# Mutating a nanobody against the Alba protein

The target was Alba, a DNA/RNA-binding protein from Methanosarcinales, and the binder was a 118-residue nanobody. All structures and effects on binding described here came from computer prediction, not from experiments.

Target sequence: MTPETSDVDTANQTNESDDNSVFVGKKSVMDYVMAIMAQFNKGTDDVVVKARGHAISRAVDAVEVTRNRYLPDIQVNDIKIGTEEMEGKRGDMVNVSWIELFLSRQ

Starting binder: QWQLVESGGGLVQAGGSLRLSCTASGFISIAFVVGWYRQTAGNEREWVAFIFTNGIIGYADSVKGRFTISRDNAKNTVYLQMNSLKPEDTAVYYCAAVENTGELRYHWGQGTPVTVSS

Residues are numbered sequentially along each chain, not by an antibody scheme.

The starting binder sat mainly against the target helix running from M30 to K42. Binder V33, Y37, F50 and V98 gathered around target M34, while binder W47 met target M30 and binder F52 and I56 covered target M37. Binder Y37 and Y106 hydrogen-bonded to target D31, and G102 in CDR3 paired its backbone with the target strand at S21 and F23. Each trial was compared with the parent, meaning the best design up to that point.

Trial 1. The binder received F32Y and N100S. F32 had rested on target A38 and N41, while N100 had grazed target A38, Q39 and K42. For this pair, the model expected binding to hold, and the parent was kept. Both new side chains touched the target only lightly, suggesting that the phenylalanine's packing mattered little.

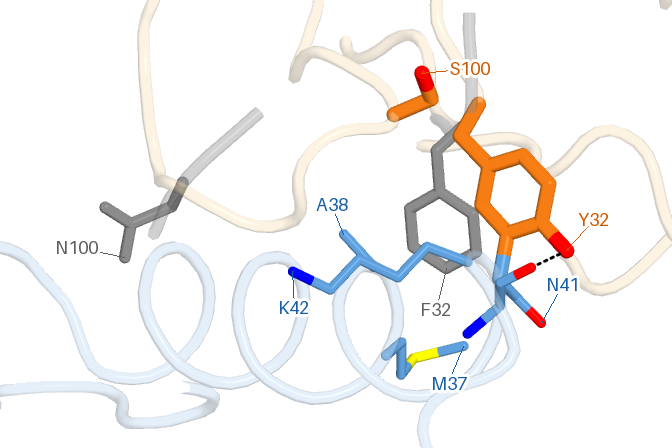
F32Y and N100S near target A38, N41 and K42, with the old binder laid onto the new pose, old side chains gray, new ones orange and target residues blue. In every panel, a dashed line is a polar contact in that particular model; a bond that most other predictions lack is treated as absent in the text.

Trial 2. G58V changed a CDR2 glycine that brushed target Y70, and N100W enlarged the asparagine beside target A38, Q39 and K42. Predicted binding after these mutations was weaker. The model could not place the variant reliably, so crowding by the larger side chains was only a possible explanation.

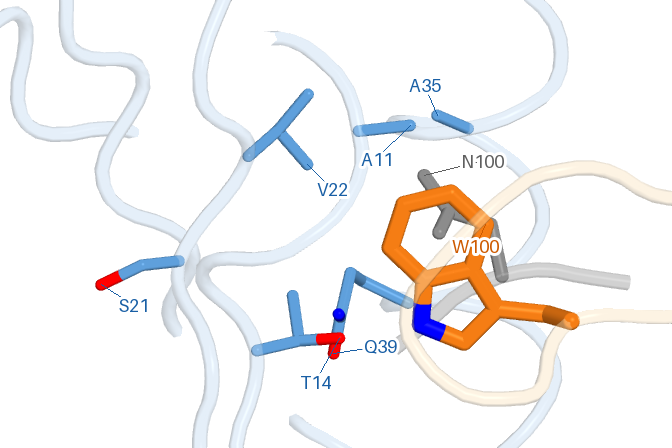
N100W with target S21, V22, A35 and Q39.

Trial 3. F50Y and I57F both altered CDR2, where F50 lay against target M30, M34 and Y70, and I57 just reached target Y70. The computed effect was unfavorable for binding. No dependable pose emerged. A hydroxyl may have been costly to bury in that greasy patch, though I57F could also have been responsible.

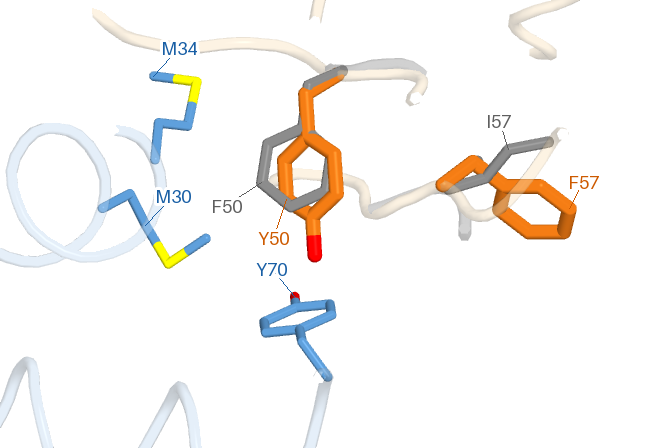
F50Y and I57F laid onto the parent's pose, beside target M30, M34 and Y70.

Trial 4. F50S, E99N and G102P came together. F50 had covered the same hydrophobic patch, E99 had no steady partner, and G102 had bonded to the backbone of target S21 and F23. With these mutations made, predicted binding went down. The pose was uncertain. Trading an aromatic ring for a small polar serine was a plausible cause, but was not tested alone.

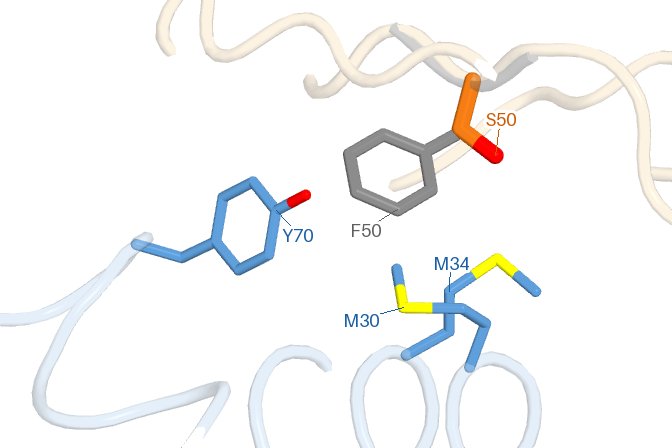
F50S laid onto the parent's pose, with target M30, M34 and Y70.

Trial 5. V34I, at a CDR1 position without steady target contact, was paired with G102P, at the glycine bonded to target S21 and F23. When introduced, they improved predicted binding, and the variant became the parent. The pose shifted. Binder I34 and W47 reached target M34, and binder N54 gained a backbone hydrogen bond with target N41. P102 lay against target D18, S21 and F23, keeping the backbone bond to F23. Proline cannot donate a backbone hydrogen bond, but added packing and a stiffer loop may have compensated. Either mutation could have driven the gain.

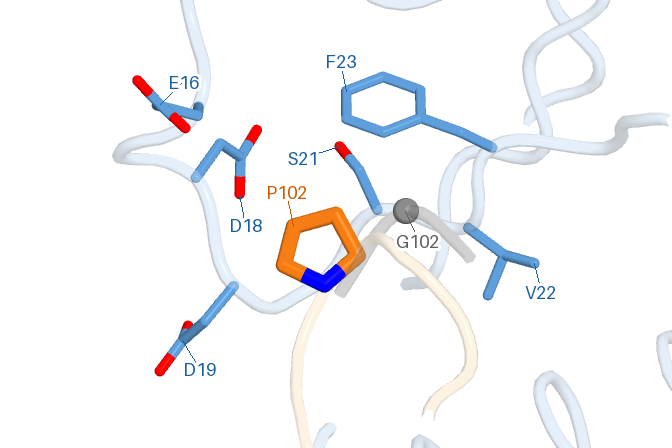
G102P near target D18, S21 and F23, with the old binder laid onto the new pose.

Trial 6. The mutations were F50M, F52I and P102S. F50 had contacted target M34, M37 and Y70, F52 had covered target M34, M37, A38 and N41, and P102 had held the target strand. The model estimated that the trio diminished binding. It found no trustworthy pose, leaving unclear which of the three lost rings mattered.

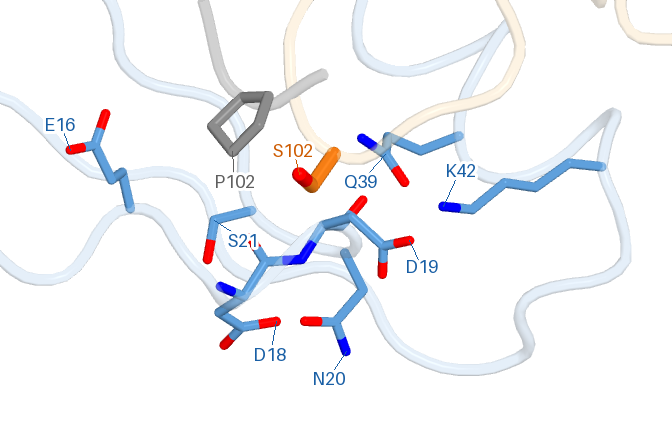
P102S laid onto the parent's pose, near target D18, S21 and Q39.

Trial 7. I56F replaced a CDR2 residue resting on target L71, and P102M replaced the proline against target D18, S21 and F23. For these mutations, the model expected binding to fall. The variant could not be placed with confidence. A looser CDR3 or excess bulk in CDR2 might have been the cause.

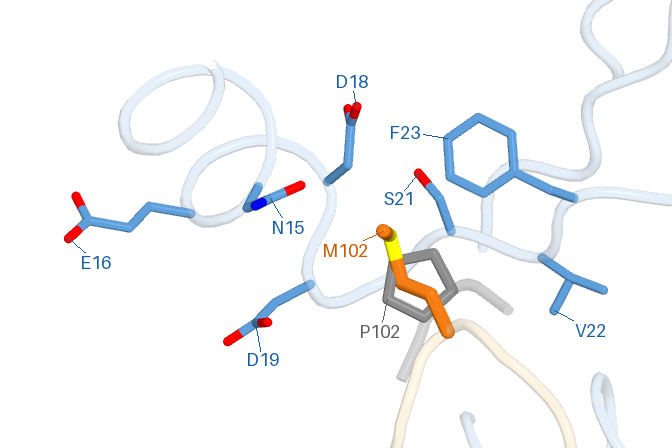
P102M with target D18, S21, V22 and F23.

Trial 8. F32Y was combined with L104P. In this parent, F32 had no steady contact, while L104 in CDR3 leaned on target K27, D31 and A35. Modelled binding afterward was stronger, and both mutations were carried forward. Binder Y32 still lacked a partner, whereas P104 settled on target Y32 and A35. Binder N100 gained packing against target A38, and binder Y106 moved its hydrogen bond to the backbone of target D31. The proline seemed the likelier contributor, perhaps by shaping CDR3 against the helix.

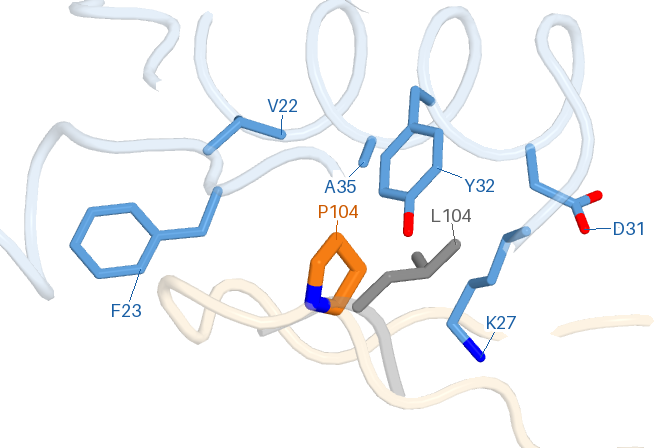
L104P with target K27, D31, Y32 and A35.

Trial 9. I34V and P104L restored two starting residues. Binder I34 had touched target M34, and P104 had touched target Y32 and A35. The predicted effect was strongly unfavorable. The pose shifted, and both restored residues only skimmed the target. Binder W47, F52 and N54 lost contacts with target M34, A38 and N41, respectively. One or both of the replaced residues had apparently helped seat the wider interface.

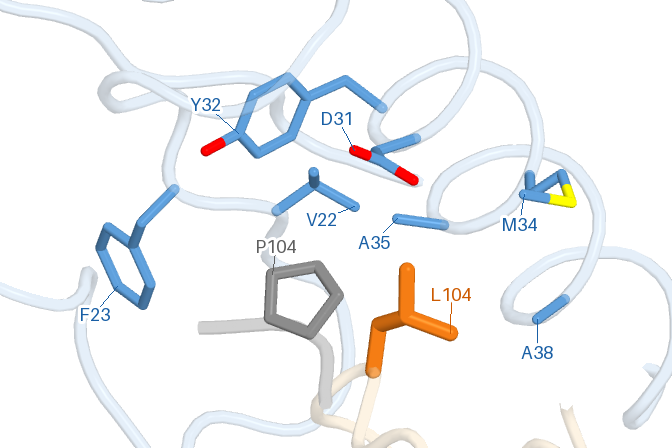
P104L with target D31, Y32, A35 and A38.

Trial 10. F52T, T53A and T101G each shrank a side chain. F52 had spanned target M34, M37, A38 and N41, T53 had hydrogen-bonded to target N41, and T101 had grazed target S21 and Q39. With all three made, predicted binding went up sharply, giving a new parent. T52 made only glancing contact, A53 kept a backbone bond to target N41, and G101 formed one to target Q39. In CDR1, A31 gained a backbone bond to target N41, and V33 packed against target A38 and N41. Binder I34 and W47 left target M34, and binder Y37 lost its bond to target D31. Smaller side chains probably let the loop backbones approach the helix, although no mutation could be credited alone.

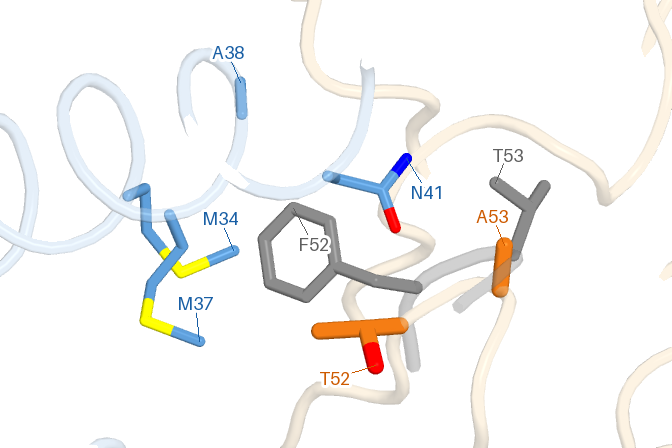
F52T and T53A with target M34, M37, A38 and N41.

Trial 11. G58N changed the glycine near target Y70, and P102W changed the proline that packed against and bonded to target F23. When introduced, they greatly impaired predicted binding. No reliable pose was found. Tryptophan may have been too bulky beside the strand, or CDR2 may have needed its glycine.

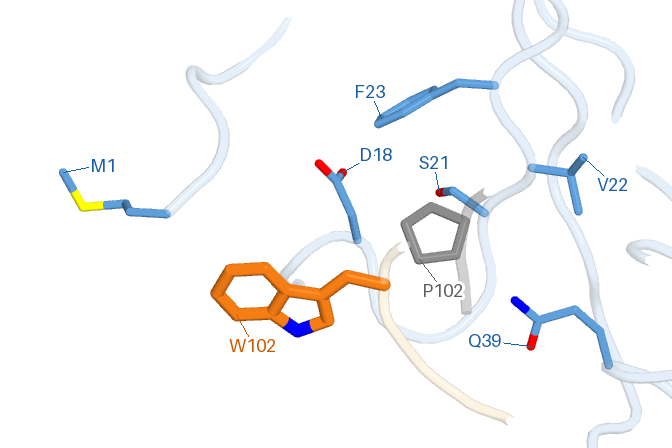
P102W laid onto the parent's pose, near target D18, S21 and F23.

Trial 12. A53N and V98F replaced an alanine whose backbone bonded to target N41 and a CDR3 valine resting on target M34 and A38. The model estimated that they diminished binding substantially. F98 met target M34 and A35, but N53 had no steady contact, and binder A31 and V33 also lost target N41. The added bulk plausibly pushed the loops off that end of the helix, despite new contacts around target M30, D31 and M34.

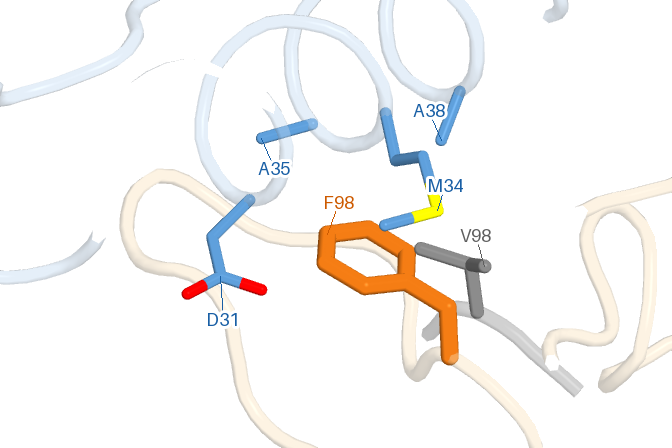
V98F with target D31, M34, A35 and A38.

Trial 13. P102H and Y106H altered two CDR3 residues, the first paired with target F23 and the second hydrogen-bonded to target D31. For this pair, the model expected binding to fall steeply. The histidines kept those contacts, and H102 added a bond to the backbone of target D18. However, binder A31, V33 and A53 all lost their hold on target N41, which may have outweighed the local gains.

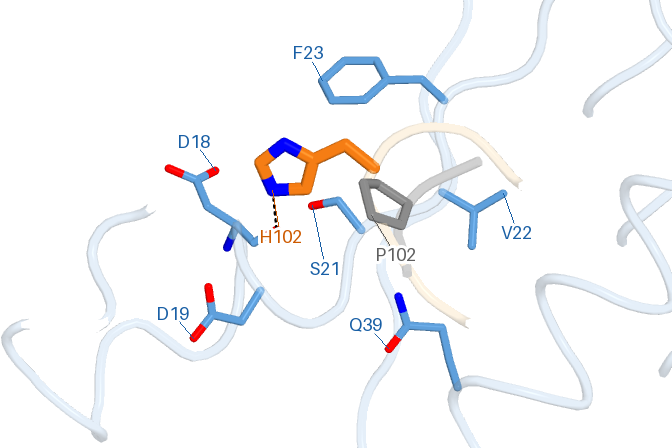
P102H with target D18, S21 and F23.

Trial 14. N54D and P104E introduced two negative charges. N54 had brushed target N41, while P104 had made a backbone bond to target K27 and lain against target D31, Y32 and A35. Predicted binding afterward was much weaker. E104 formed a salt bridge with target K27, and D54 grazed target N41 and R105. Binder P102 lost its backbone bond to target F23, and binder V33 left target N41. The salt bridge apparently could not make up for the disturbed strand pairing.

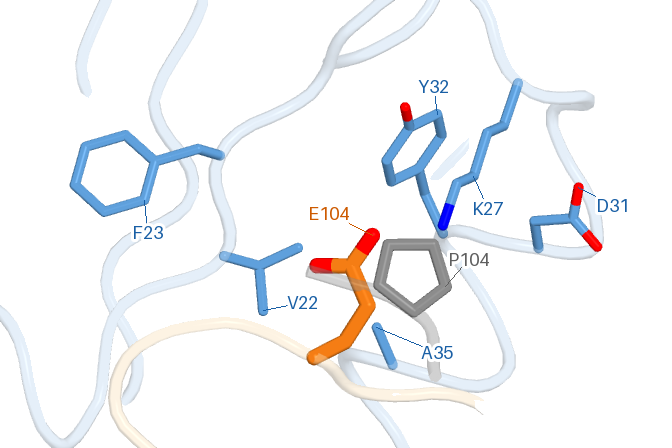
P104E with target F23, K27, Y32 and A35.

Trial 15. The mutations were F50L, G101A and Y106F. F50 had covered target M34, M37 and Y70, while G101 and Y106 had hydrogen-bonded to target Q39 and D31, respectively. The computed effect was unfavorable. L50 retained only target M37, and both hydrogen bonds disappeared, though F106 packed against target K27, D31 and M34. Binder A31 and V33 again lost target N41. Any of these losses could have contributed.

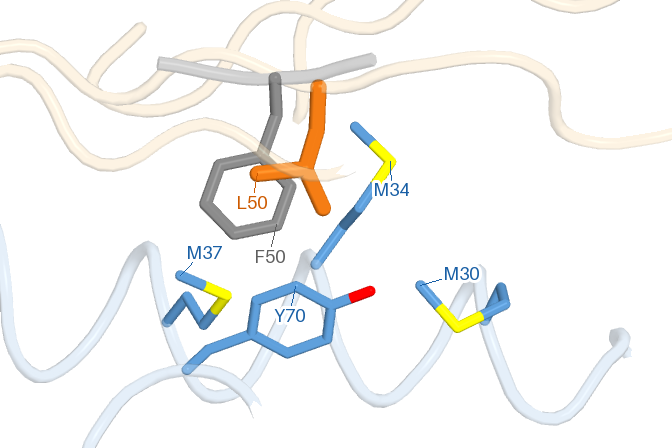
F50L with target M30, M34, M37 and Y70.

Trial 16. F50H changed the ring against target M34, M37 and Y70, and V98I lengthened the valine against target M34 and A38. With both made, predicted binding went down markedly. H50 kept the same neighbors and I98 lost only target A38, so the contacts did not explain so large a drop. Burying a polar histidine among methionines was one possible cost.

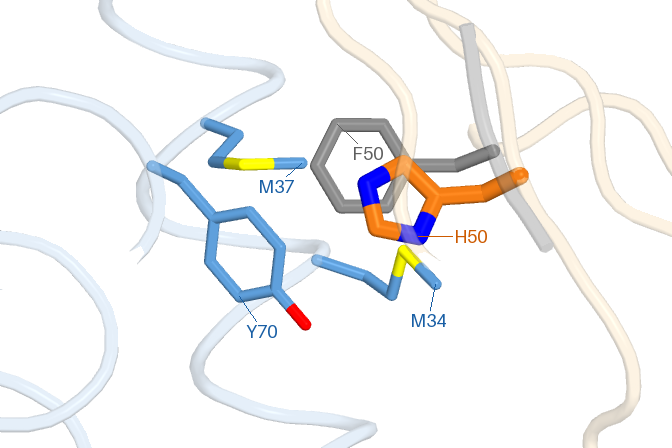
F50H with target M34, M37 and Y70.

Trial 17. G101H and P104Y replaced the glycine bonded to target Q39 and the proline against target K27, D31, Y32 and A35. When introduced, they severely impaired predicted binding. The pose shifted, leaving H101 without a steady partner and Y104 on target V22 and A35. Binder P102 and Y106 lost their hydrogen bonds to target F23 and D31. The larger residues probably disrupted the close fit of CDR3.

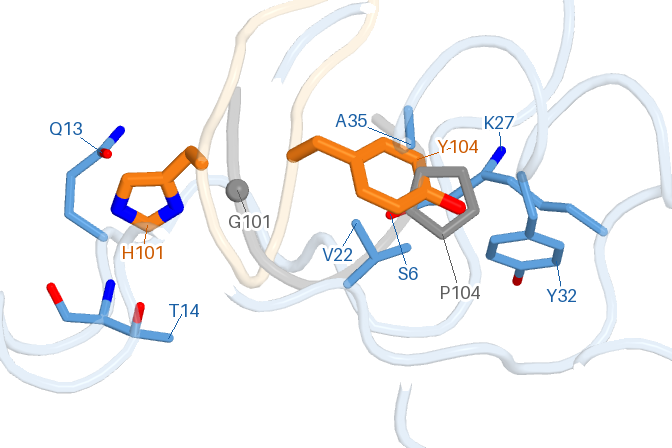
G101H and P104Y near target V22, K27, Y32 and A35, with the old binder laid onto the new pose.

The best design overall came from trial 10 and carried F32Y, V34I, F52T, T53A, T101G, G102P and L104P. It was predicted to bind far better than the starting binder, with a confidently modelled interface.

Final binder: QWQLVESGGGLVQAGGSLRLSCTASGFISIAYVIGWYRQTAGNEREWVAFITANGIIGYADSVKGRFTISRDNAKNTVYLQMNSLKPEDTAVYYCAAVENGPEPRYHWGQGTPVTVSS

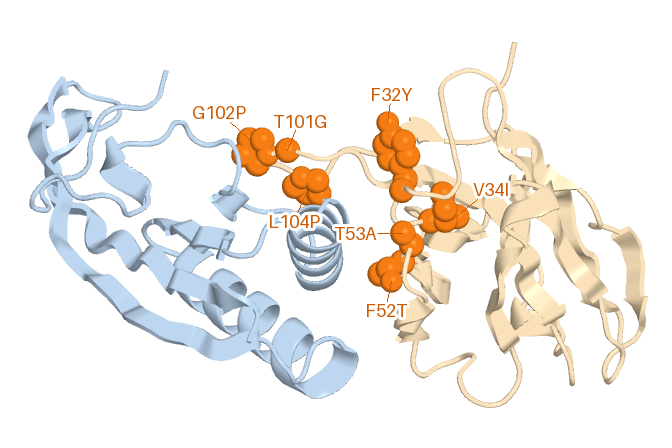
The final complex, with the target pale blue, the binder pale orange and side chains that differ from the start shown as orange spheres.

Against this target, the predictions favored hydrophobic cover for the helix, with binder F50 on target M34, M37 and Y70, binder I56 on target Y70 and L71, and compact valines at binder positions 33 and 98 around target A38. They favored small residues at binder positions 52, 53 and 101, with backbone hydrogen bonds from A31 and A53 to target N41 and from G101 to target Q39. Further along CDR3, they favored P102 against target F23, P104 against target Y32 and A35, and Y106 bonded to target D31.

The predictions disfavored variants that replaced binder F50 or either proline, or that enlarged the final residues at binder positions 53, 58, 98 or 101. Because mutations were always made in groups, these preferences remained inferences. New side-chain contacts, even a salt bridge, did not improve predicted binding when backbone bonds to target F23 or N41 were lost.